# Antibody variants against a Streptomyces ATP-binding protein

The target is an ATP-binding protein from Streptomyces, possibly a single domain: MDTALATAPHTRPSTVHHPLPSGPQAAREARRITAWLLAVHPAACPHDTTEDILVIVSELTSNAIRHARPPYALTLSVEPGRAGIALSDASPALPRQHDARGPLATRGRGLEIIRALGAELFVSPAPLGKQVIAVVTWPEN

The starting Fv, with its heavy (HC) and light (LC) chains each numbered sequentially: VH: QVQLVQSGAEVKKPGASVKVSCKASGYTSTNSLIHWVRQAPGQGLEWMGYINIYYGTTKYNEKFRGKATMTSDTSASTAYMELSSLRSDDTAVYYCARGQNFQFDFAYWGQGTTVTVSS VL: DIVMTQSPSTLSASVGDRVTITCKASQDIDFDLAWYQQKPGKAPKLLISDGTTLQSGVPSRFSGSGSGTEFTLTISSLQPDDFATYFCQQTFLVVFTFGQGTKLEIK

Predicted structure:
Amino acid sequence: MDTALATAPHTRPSTVHHPLPSGPQAAREARRITAWLLAVHPAACPHDTTEDILVIVSELTSNAIRHARPPYALTLSVEPGRAGIALSDASPALPRQHDARGPLATRGRGLEIIRALGAELFVSPAPLGKQVIAVVTWPEN
Amino acid sequence: QVQLVQSGAEVKKPGASVKVSCKASGYTSTNSLIHWVRQAPGQGLEWMGYINIYYGTTKYNEKFRGKATMTSDTSASTAYMELSSLRSDDTAVYYCARGQNFQFDFAYWGQGTTVTVSS
Amino acid sequence: DIVMTQSPSTLSASVGDRVTITCKASQDIDFDLAWYQQKPGKAPKLLISDGTTLQSGVPSRFSGSGSGTEFTLTISSLQPDDFATYFCQQTFLVVFTFGQGTKLEIK
Repeated sequence: MDTALATAPHTRPSTVHHPLPSGPQAAREARRITAWLLAVHPAACPHDTTEDILVIVSELTSNAIRHARPPYALTLSVEPGRAGIALSDASPALPRQHDARGPLATRGRGLEIIRALGAELFVSPAPLGKQVIAVVTWPEN
Repeated sequence: QVQLVQSGAEVKKPGASVKVSCKASGYTSTNSLIHWVRQAPGQGLEWMGYINIYYGTTKYNEKFRGKATMTSDTSASTAYMELSSLRSDDTAVYYCARGQNFQFDFAYWGQGTTVTVSS
Repeated sequence: DIVMTQSPSTLSASVGDRVTITCKASQDIDFDLAWYQQKPGKAPKLLISDGTTLQSGVPSRFSGSGSGTEFTLTISSLQPDDFATYFCQQTFLVVFTFGQGTKLEIK
């Protein structure tokens, strides 16, 4: 007889919010936190998808350090077949009236890598600035 | 406050199996990984794998796949490692270990379980 | 697997000496390296995480440095309690491999 309650697919907190340092260590720390959270989460994440997510979080964090003001924070949400990676910073989201692509359309070599990995990118206003959000999906049976 | 308490020493003959336990306290839902580390006599440390004690999911060092089977009993906060088809070169101290949240380095170690395989 | 190579394998030193142990990784592991001390019959003890971060309760004579592929553990003035075996571990990727160890002996 299995202890099904303890191993049941009931959700653990699937969202983690973690402050990041404002210096060059931020991308390294974001990658490590993400790797750890994917390891503890019950949703099976394929090896290749895990590697893609780690690249994405590194690129999001590096983009924020290069182009946005601290403080930075990582928010990771994981569920079966999907992960959301949000990088918060203190720079405001820009209006879209002059540029259909907004701030994500320029200086976006790292953001191009994120899209090439199959992630969808979003920008959301936040009280102290903005979040840049990547959503990654993978098949589950 | 985190403690890992392992089962006692075992002496086994070749071909037998052994099941080592690791009872964890101070456990939180976000720090659910228990790692297993082996140390042969006079040798270095080898990471064998981890188990998520809460969900039972595992990751193995491929060197030990088929030799080691990791399981857990979440209600007892206990991780297990079973070694099968024991040979004399399986003689070692087997440690369980865990990190703090967001860490893969091992801040907390069990006391070790010595497994001796001899005819 | 990422191979971790420590040097030297054995180091003889006297109380008061400054000693340095090196750990090389077979690929870039950023700062994801831990150092452990192990005394005979005891479990390893974490000394340093993330290459340089000294753990609570570890004496300040211990320090870590390096990044990428080469890392160093330094003990600035050896004390009698420091004679032990030291291991590095990469924490960058599964499989989380250890160096082969450095035995620090009294001269």

All structures and binding outcomes here are computer predictions rather than measurements.

## The CDR-H3 tip and the target's hydrophobic patch

The first variant combines HC F to R at position 102 with LC D to S at position 50, and ranks far worse than the starting design, our initial reference. HC F102 lies against target V16, H18, I33 and W36, while LC D50 forms a salt bridge with target R32. The variant has no reliable pose, but putting a charge into a greasy patch and removing an ion pair could both be costly.

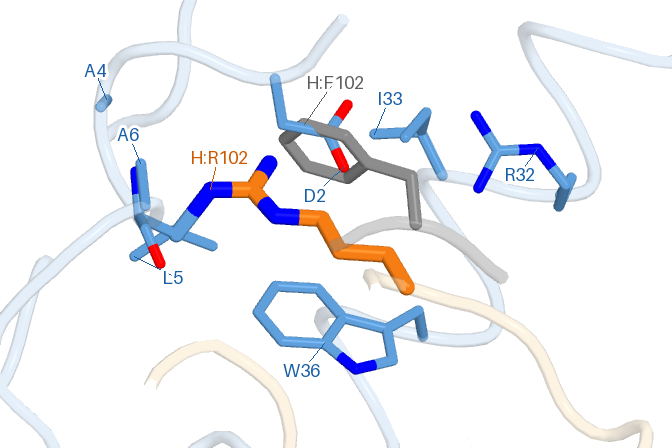
HC F to R at position 102, with the old side chain gray, the new one orange and target residues, including R32, I33 and W36, blue. Only one of the repeated predictions is pictured each time, with dashes for its possible hydrogen bonds; a bond that most other predictions lack is treated as absent in the text.

Pairing HC Y to F at position 54 with HC F to G at position 102 gives a large predicted loss. The first removes the hydroxyl from a CDR-H2 tyrosine that hydrogen-bonds to target R12, and the second takes the ring out of the hydrophobic patch. Placement is again uncertain, and neither replacement can be blamed alone.

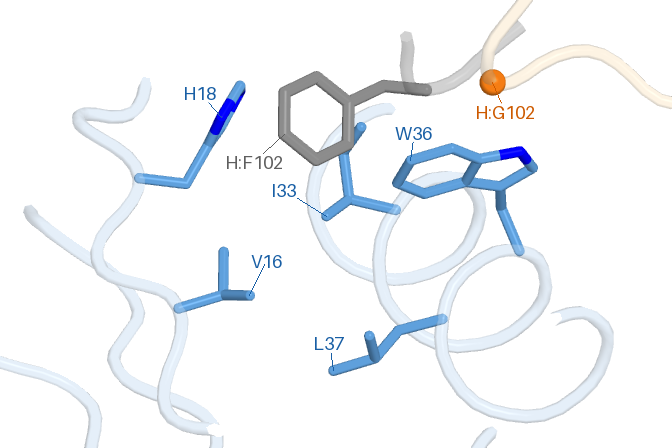
HC F to G at position 102, with target V16, H18, I33, W36 and L37.

## Around target R28 and W36

LC F to L at position 31 is predicted to bind more tightly and becomes the reference. Both side chains rest on target R28 from CDR-L1, but the pose shifts: LC D32 and LC D50 gain salt bridges to that arginine, while HC F102 loses touch with target V16. The smaller leucine probably lets the acids approach.

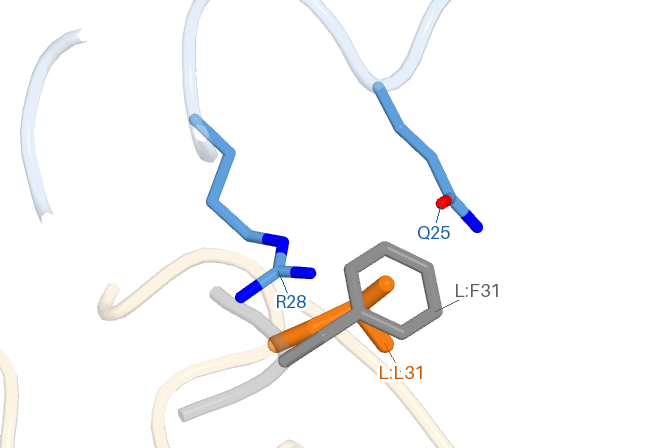
LC F to L at position 31, with target Q25 and R28.

HC N to K at position 101 ranks worse than this new reference. The CDR-H3 asparagine sits against target W36, whereas the lysine finds no lasting partner. The pose also moves, with HC F102 trading target L37 for V16, so the loop may be less well seated.

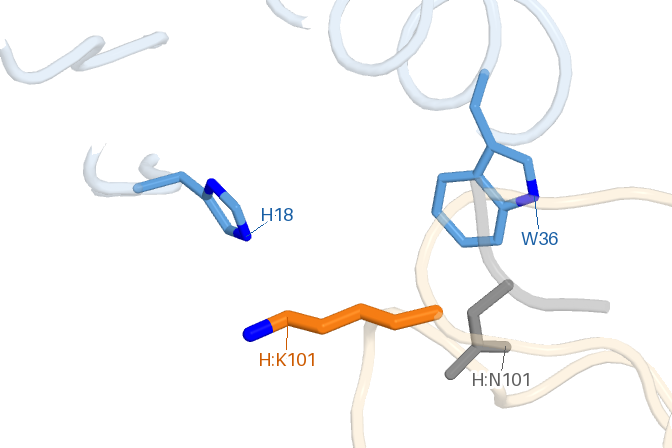
HC N to K at position 101, with target H18 and W36.

Together, HC T to R at position 30 and LC L to W at position 31 are predicted to be very harmful. HC T30, in CDR-H1, only grazes target W36 and V40, while LC L31 leans on target R28. No dependable pose emerges, though crowding by either larger side chain is plausible.

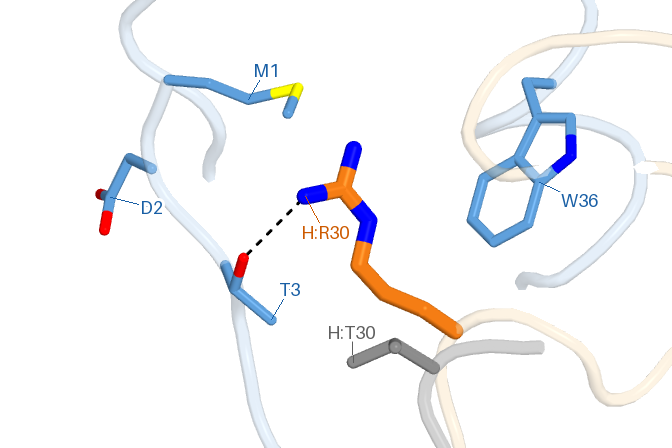
HC T to R at position 30, with target M1, D2, T3 and W36.

A variant with HC K to G at position 59 and LC D to K at position 30 is far inferior by the score. HC G59 gives up a glancing contact with target H47. LC K30 still lies against target R28, but now puts like charges together, a likely penalty. A salt bridge gained between LC D32 and target R31 does not compensate.

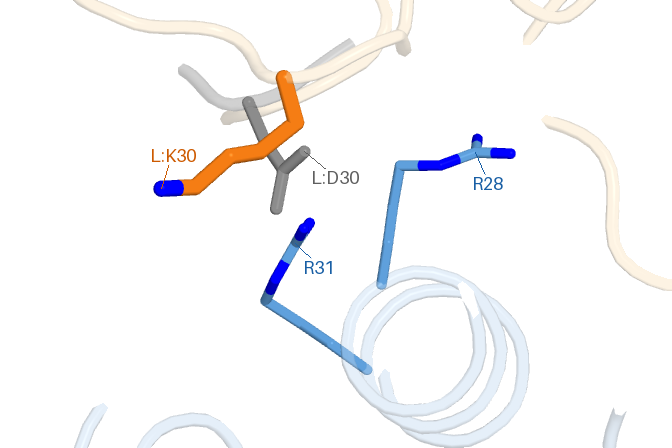
LC D to K at position 30, with target R28 and R31.

## The heavy chain along the target helix

HC L to V at position 33 plus HC F to G at position 102 is predicted to bind more weakly. In the reference, HC L33 covers target A39 and V40, and HC F102 nestles among target H18, I33, W36 and L37. The variant docks differently, with HC V33 on target A116 and HC G102 brushing target I113. Trimming both side chains apparently leaves too little to hold the original site.

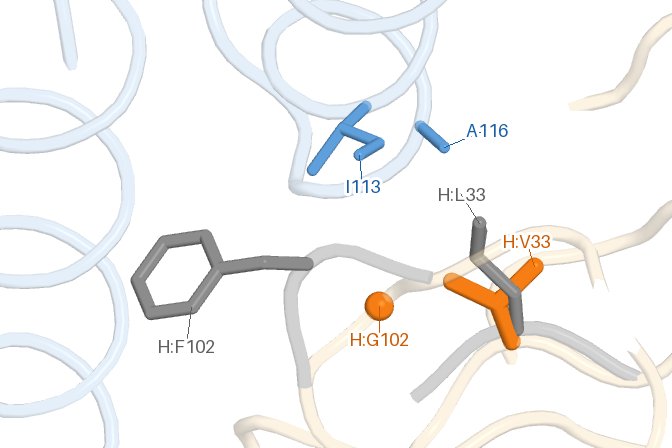
HC F to G at position 102 and HC L to V at position 33, with target I113 and A116 and the old binder laid onto the new pose.

Combining HC T to W at position 30 with HC F to L at position 104 ranks far worse. The HC F104 ring spans target A35, W36 and A39, a surface leucine may cover poorly, while tryptophan adds bulk at the rim. Without a trustworthy pose, both explanations stay tentative.

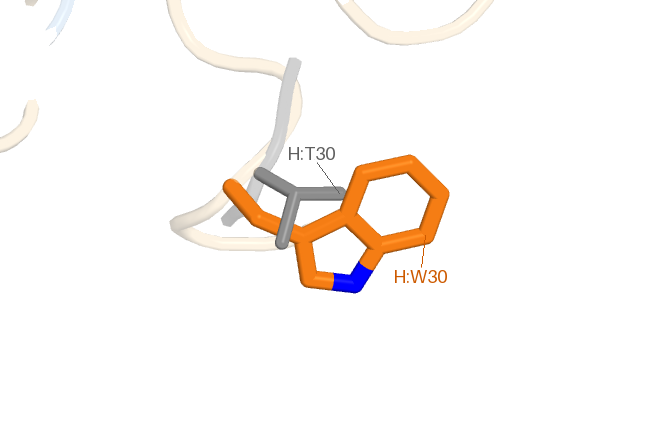
HC T to W at position 30, laid onto the earlier pose, with no target residue close enough to draw.

## CDR-H3 and CDR-L3

HC N to K at position 101, this time with LC L to S at position 93, yields a predicted gain, and both are carried forward. Here HC K101 keeps the contact with target W36, while LC S93, like the leucine, just skims target R31 and E51. Since the lysine alone ranks worse, the serine appears to make the difference. A small polar residue may suit those charged neighbours, but the contacts do not show why.

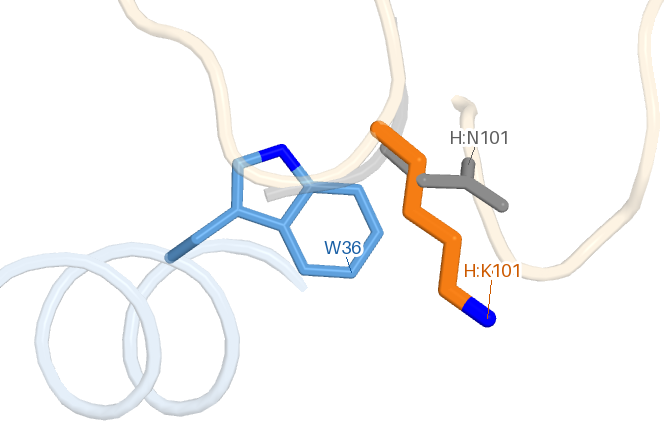
HC N to K at position 101, with target W36.

HC Q to H at position 103 with LC F to Y at position 92 is superior by the score and becomes the reference. The glutamine hardly reaches target R32 and W36, whereas the histidine lies against R32 and hydrogen-bonds to it. LC Y92 meets target R31 just as the phenylalanine does. Elsewhere, HC K59 gains a hydrogen bond to target H47, and LC D50 loses its salt bridge to target R32.

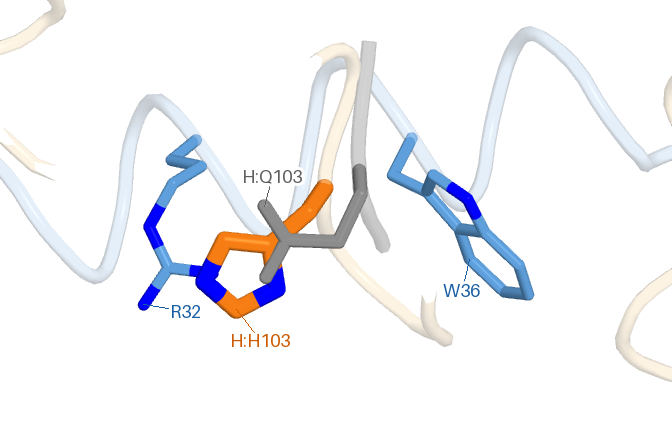
HC Q to H at position 103, with target R32 and W36.

## The second CDR loops and the rest of the helix face

HC Y to T at position 50 alongside LC D to M at position 50 is predicted to bind much more weakly. The threonine loses the tyrosine's contact with target A39. The methionine settles on target R32, giving up the aspartate's salt bridge to target R28. In the shifted pose LC D30 pairs with that arginine instead, but the bond from HC K59 to target H47 disappears.

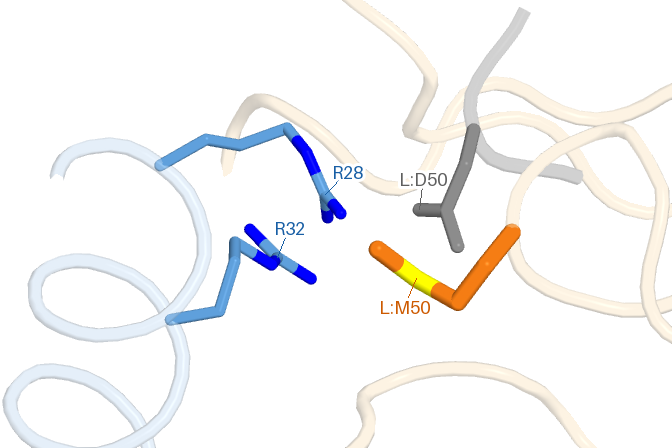
LC D to M at position 50, with target R28 and R32.

HC T to F at position 58 is predicted to be harmless but brings no gain, so the reference stands. Neither side chain at this CDR-H2 position makes a stable contact with the target.

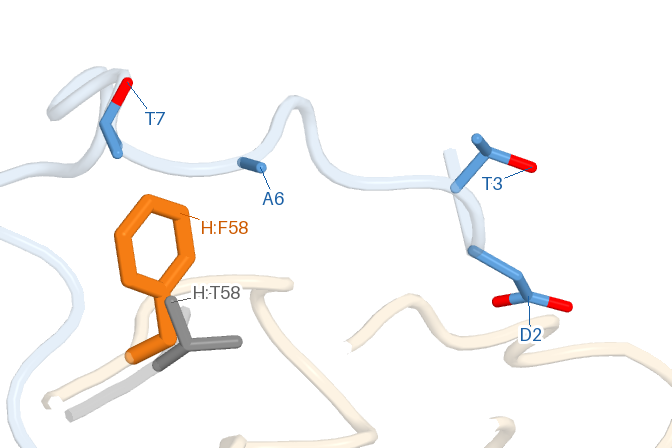
HC T to F at position 58, with target D2, T3, A6 and T7.

LC Y to F at position 92 ranks about level with the reference, which keeps its tyrosine. Despite a shift in pose, either residue rests against target R31 and makes a backbone hydrogen bond to it. The hydroxyl looks dispensable, which points to HC H103 as the source of the earlier paired gain.

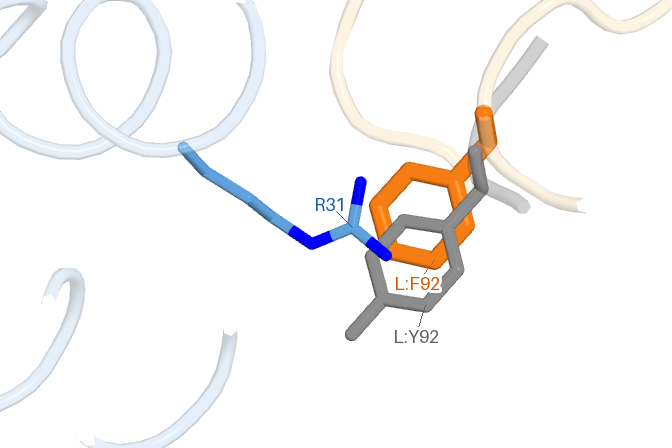
LC Y to F at position 92, with target R31.

With HC T to Y at position 58 and HC F to V at position 104, the predicted loss is large. The complex cannot be placed reliably. Because HC position 58 tolerates phenylalanine, the likelier cause is the short valine failing to replace a ring across target A35, W36 and A39.

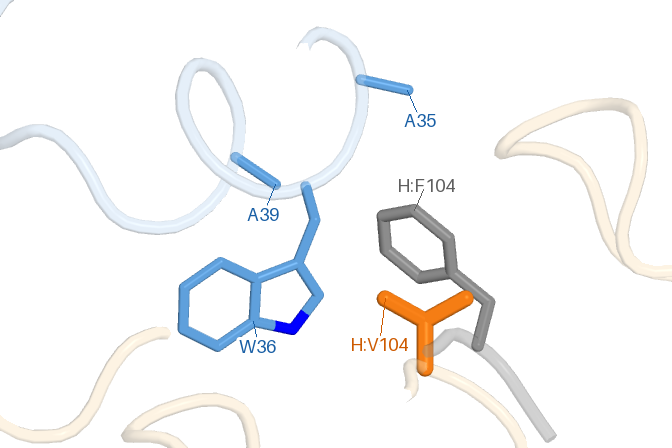
HC F to V at position 104, laid onto the earlier pose, with target A35, W36 and A39.

## The light chain beside the target's arginines

HC K to E at position 101 plus LC L to K at position 31 leaves predicted binding about unchanged, and neither is kept. The glutamate touches target W36 more lightly than the lysine it replaces, and LC K31 maintains the contact with target R28. HC T57 and HC K59 let go of target P42 and H47, respectively, at no evident net cost.

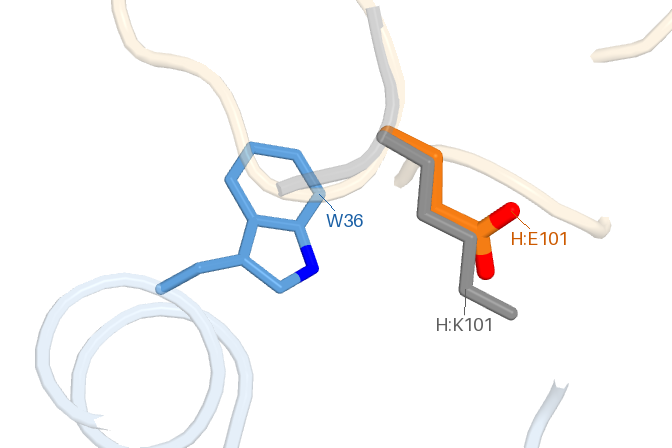
HC K to E at position 101, with target W36.

HC G to E at position 56 with LC L to F at position 31 ranks worse. HC position 56 has no steady partner either way, although losing glycine could strain the loop. LC F31 still meets target R28, but LC D32 no longer packs against that arginine, again suggesting that a ring here hinders its neighbour.

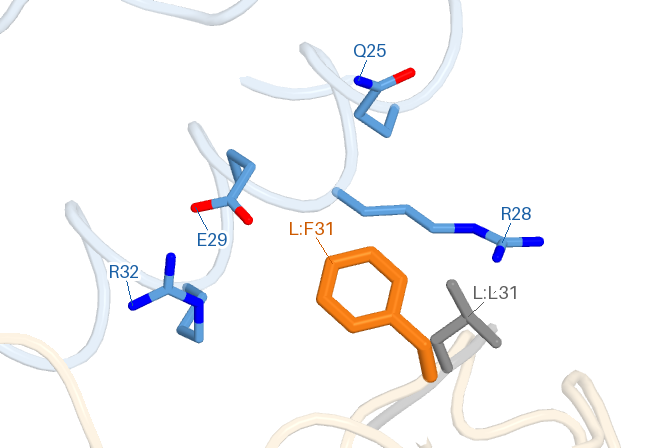
LC L to F at position 31, with target Q25, R28, E29 and R32.

The combination of HC T to N at position 58 and LC D to F at position 50 is predicted to be harmful. HC N58 stays out of steady contact. LC F50 gives up the salt bridge to target R28 and lies on target R32, apparently displacing HC H103, which loses its hold there. HC K59 also loses its hydrogen bond to target H47.

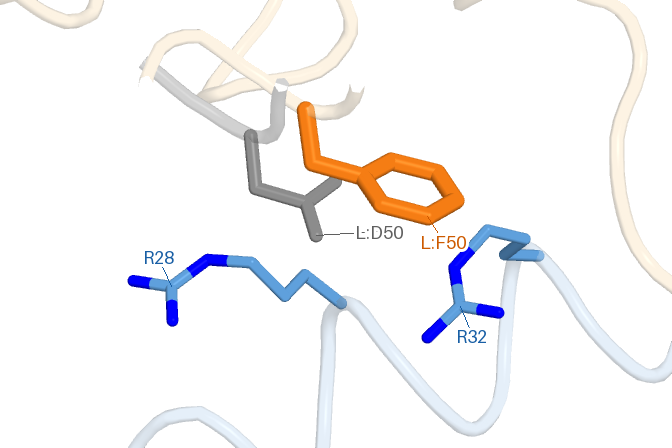
LC D to F at position 50, with target R28 and R32.

## The whole interface

The best design overall carries HC K101 and H103 with LC L31, Y92 and S93, and ranks far better than the start, with a confidently predicted interface. Its sequence is: VH: QVQLVQSGAEVKKPGASVKVSCKASGYTSTNSLIHWVRQAPGQGLEWMGYINIYYGTTKYNEKFRGKATMTSDTSASTAYMELSSLRSDDTAVYYCARGQKFHFDFAYWGQGTTVTVSS VL: DIVMTQSPSTLSASVGDRVTITCKASQDIDLDLAWYQQKPGKAPKLLISDGTTLQSGVPSRFSGSGSGTEFTLTISSLQPDDFATYFCQQTYSVVFTFGQGTKLEIK

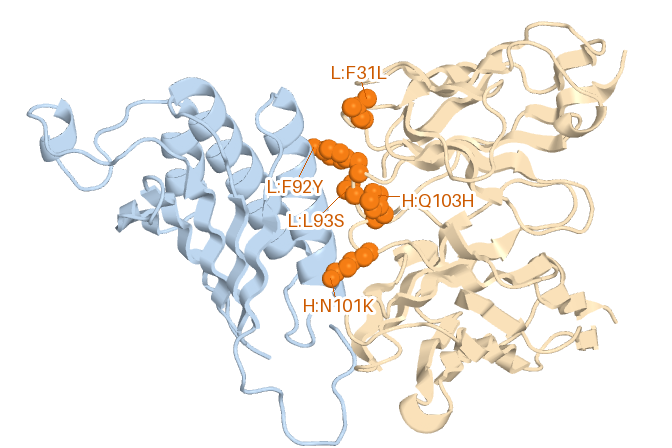
The final complex, with the target pale blue, the binder pale orange and side chains that differ from the start as orange spheres.

The predictions favor a binder that covers the hydrophobic surface around target W36 with aromatic rings: HC F102 among target H18, I33, W36 and L37, and HC F104 across target A35, W36 and A39. HC L33 and HC Y50 extend that cover around target A39. Every variant replacing one of these ranks worse, although each carries two replacements.

At the target's arginines, they favor acids at LC positions 30, 32 and 50 around target R28, with a flexible, nonaromatic residue such as leucine at LC position 31. Histidine at HC position 103 suits target R32, and either phenylalanine or tyrosine at LC position 92 suits target R31. Serine is preferred to leucine at LC position 93, at least alongside HC K101. HC position 58 looks permissive, while HC position 101 depends on context.

The predictions argue against shrinking or charging the CDR-H3 phenylalanines, replacing the acids near target R28 with basic or hydrophobic residues, and placing bulky side chains at LC position 31 or, less certainly, HC position 30.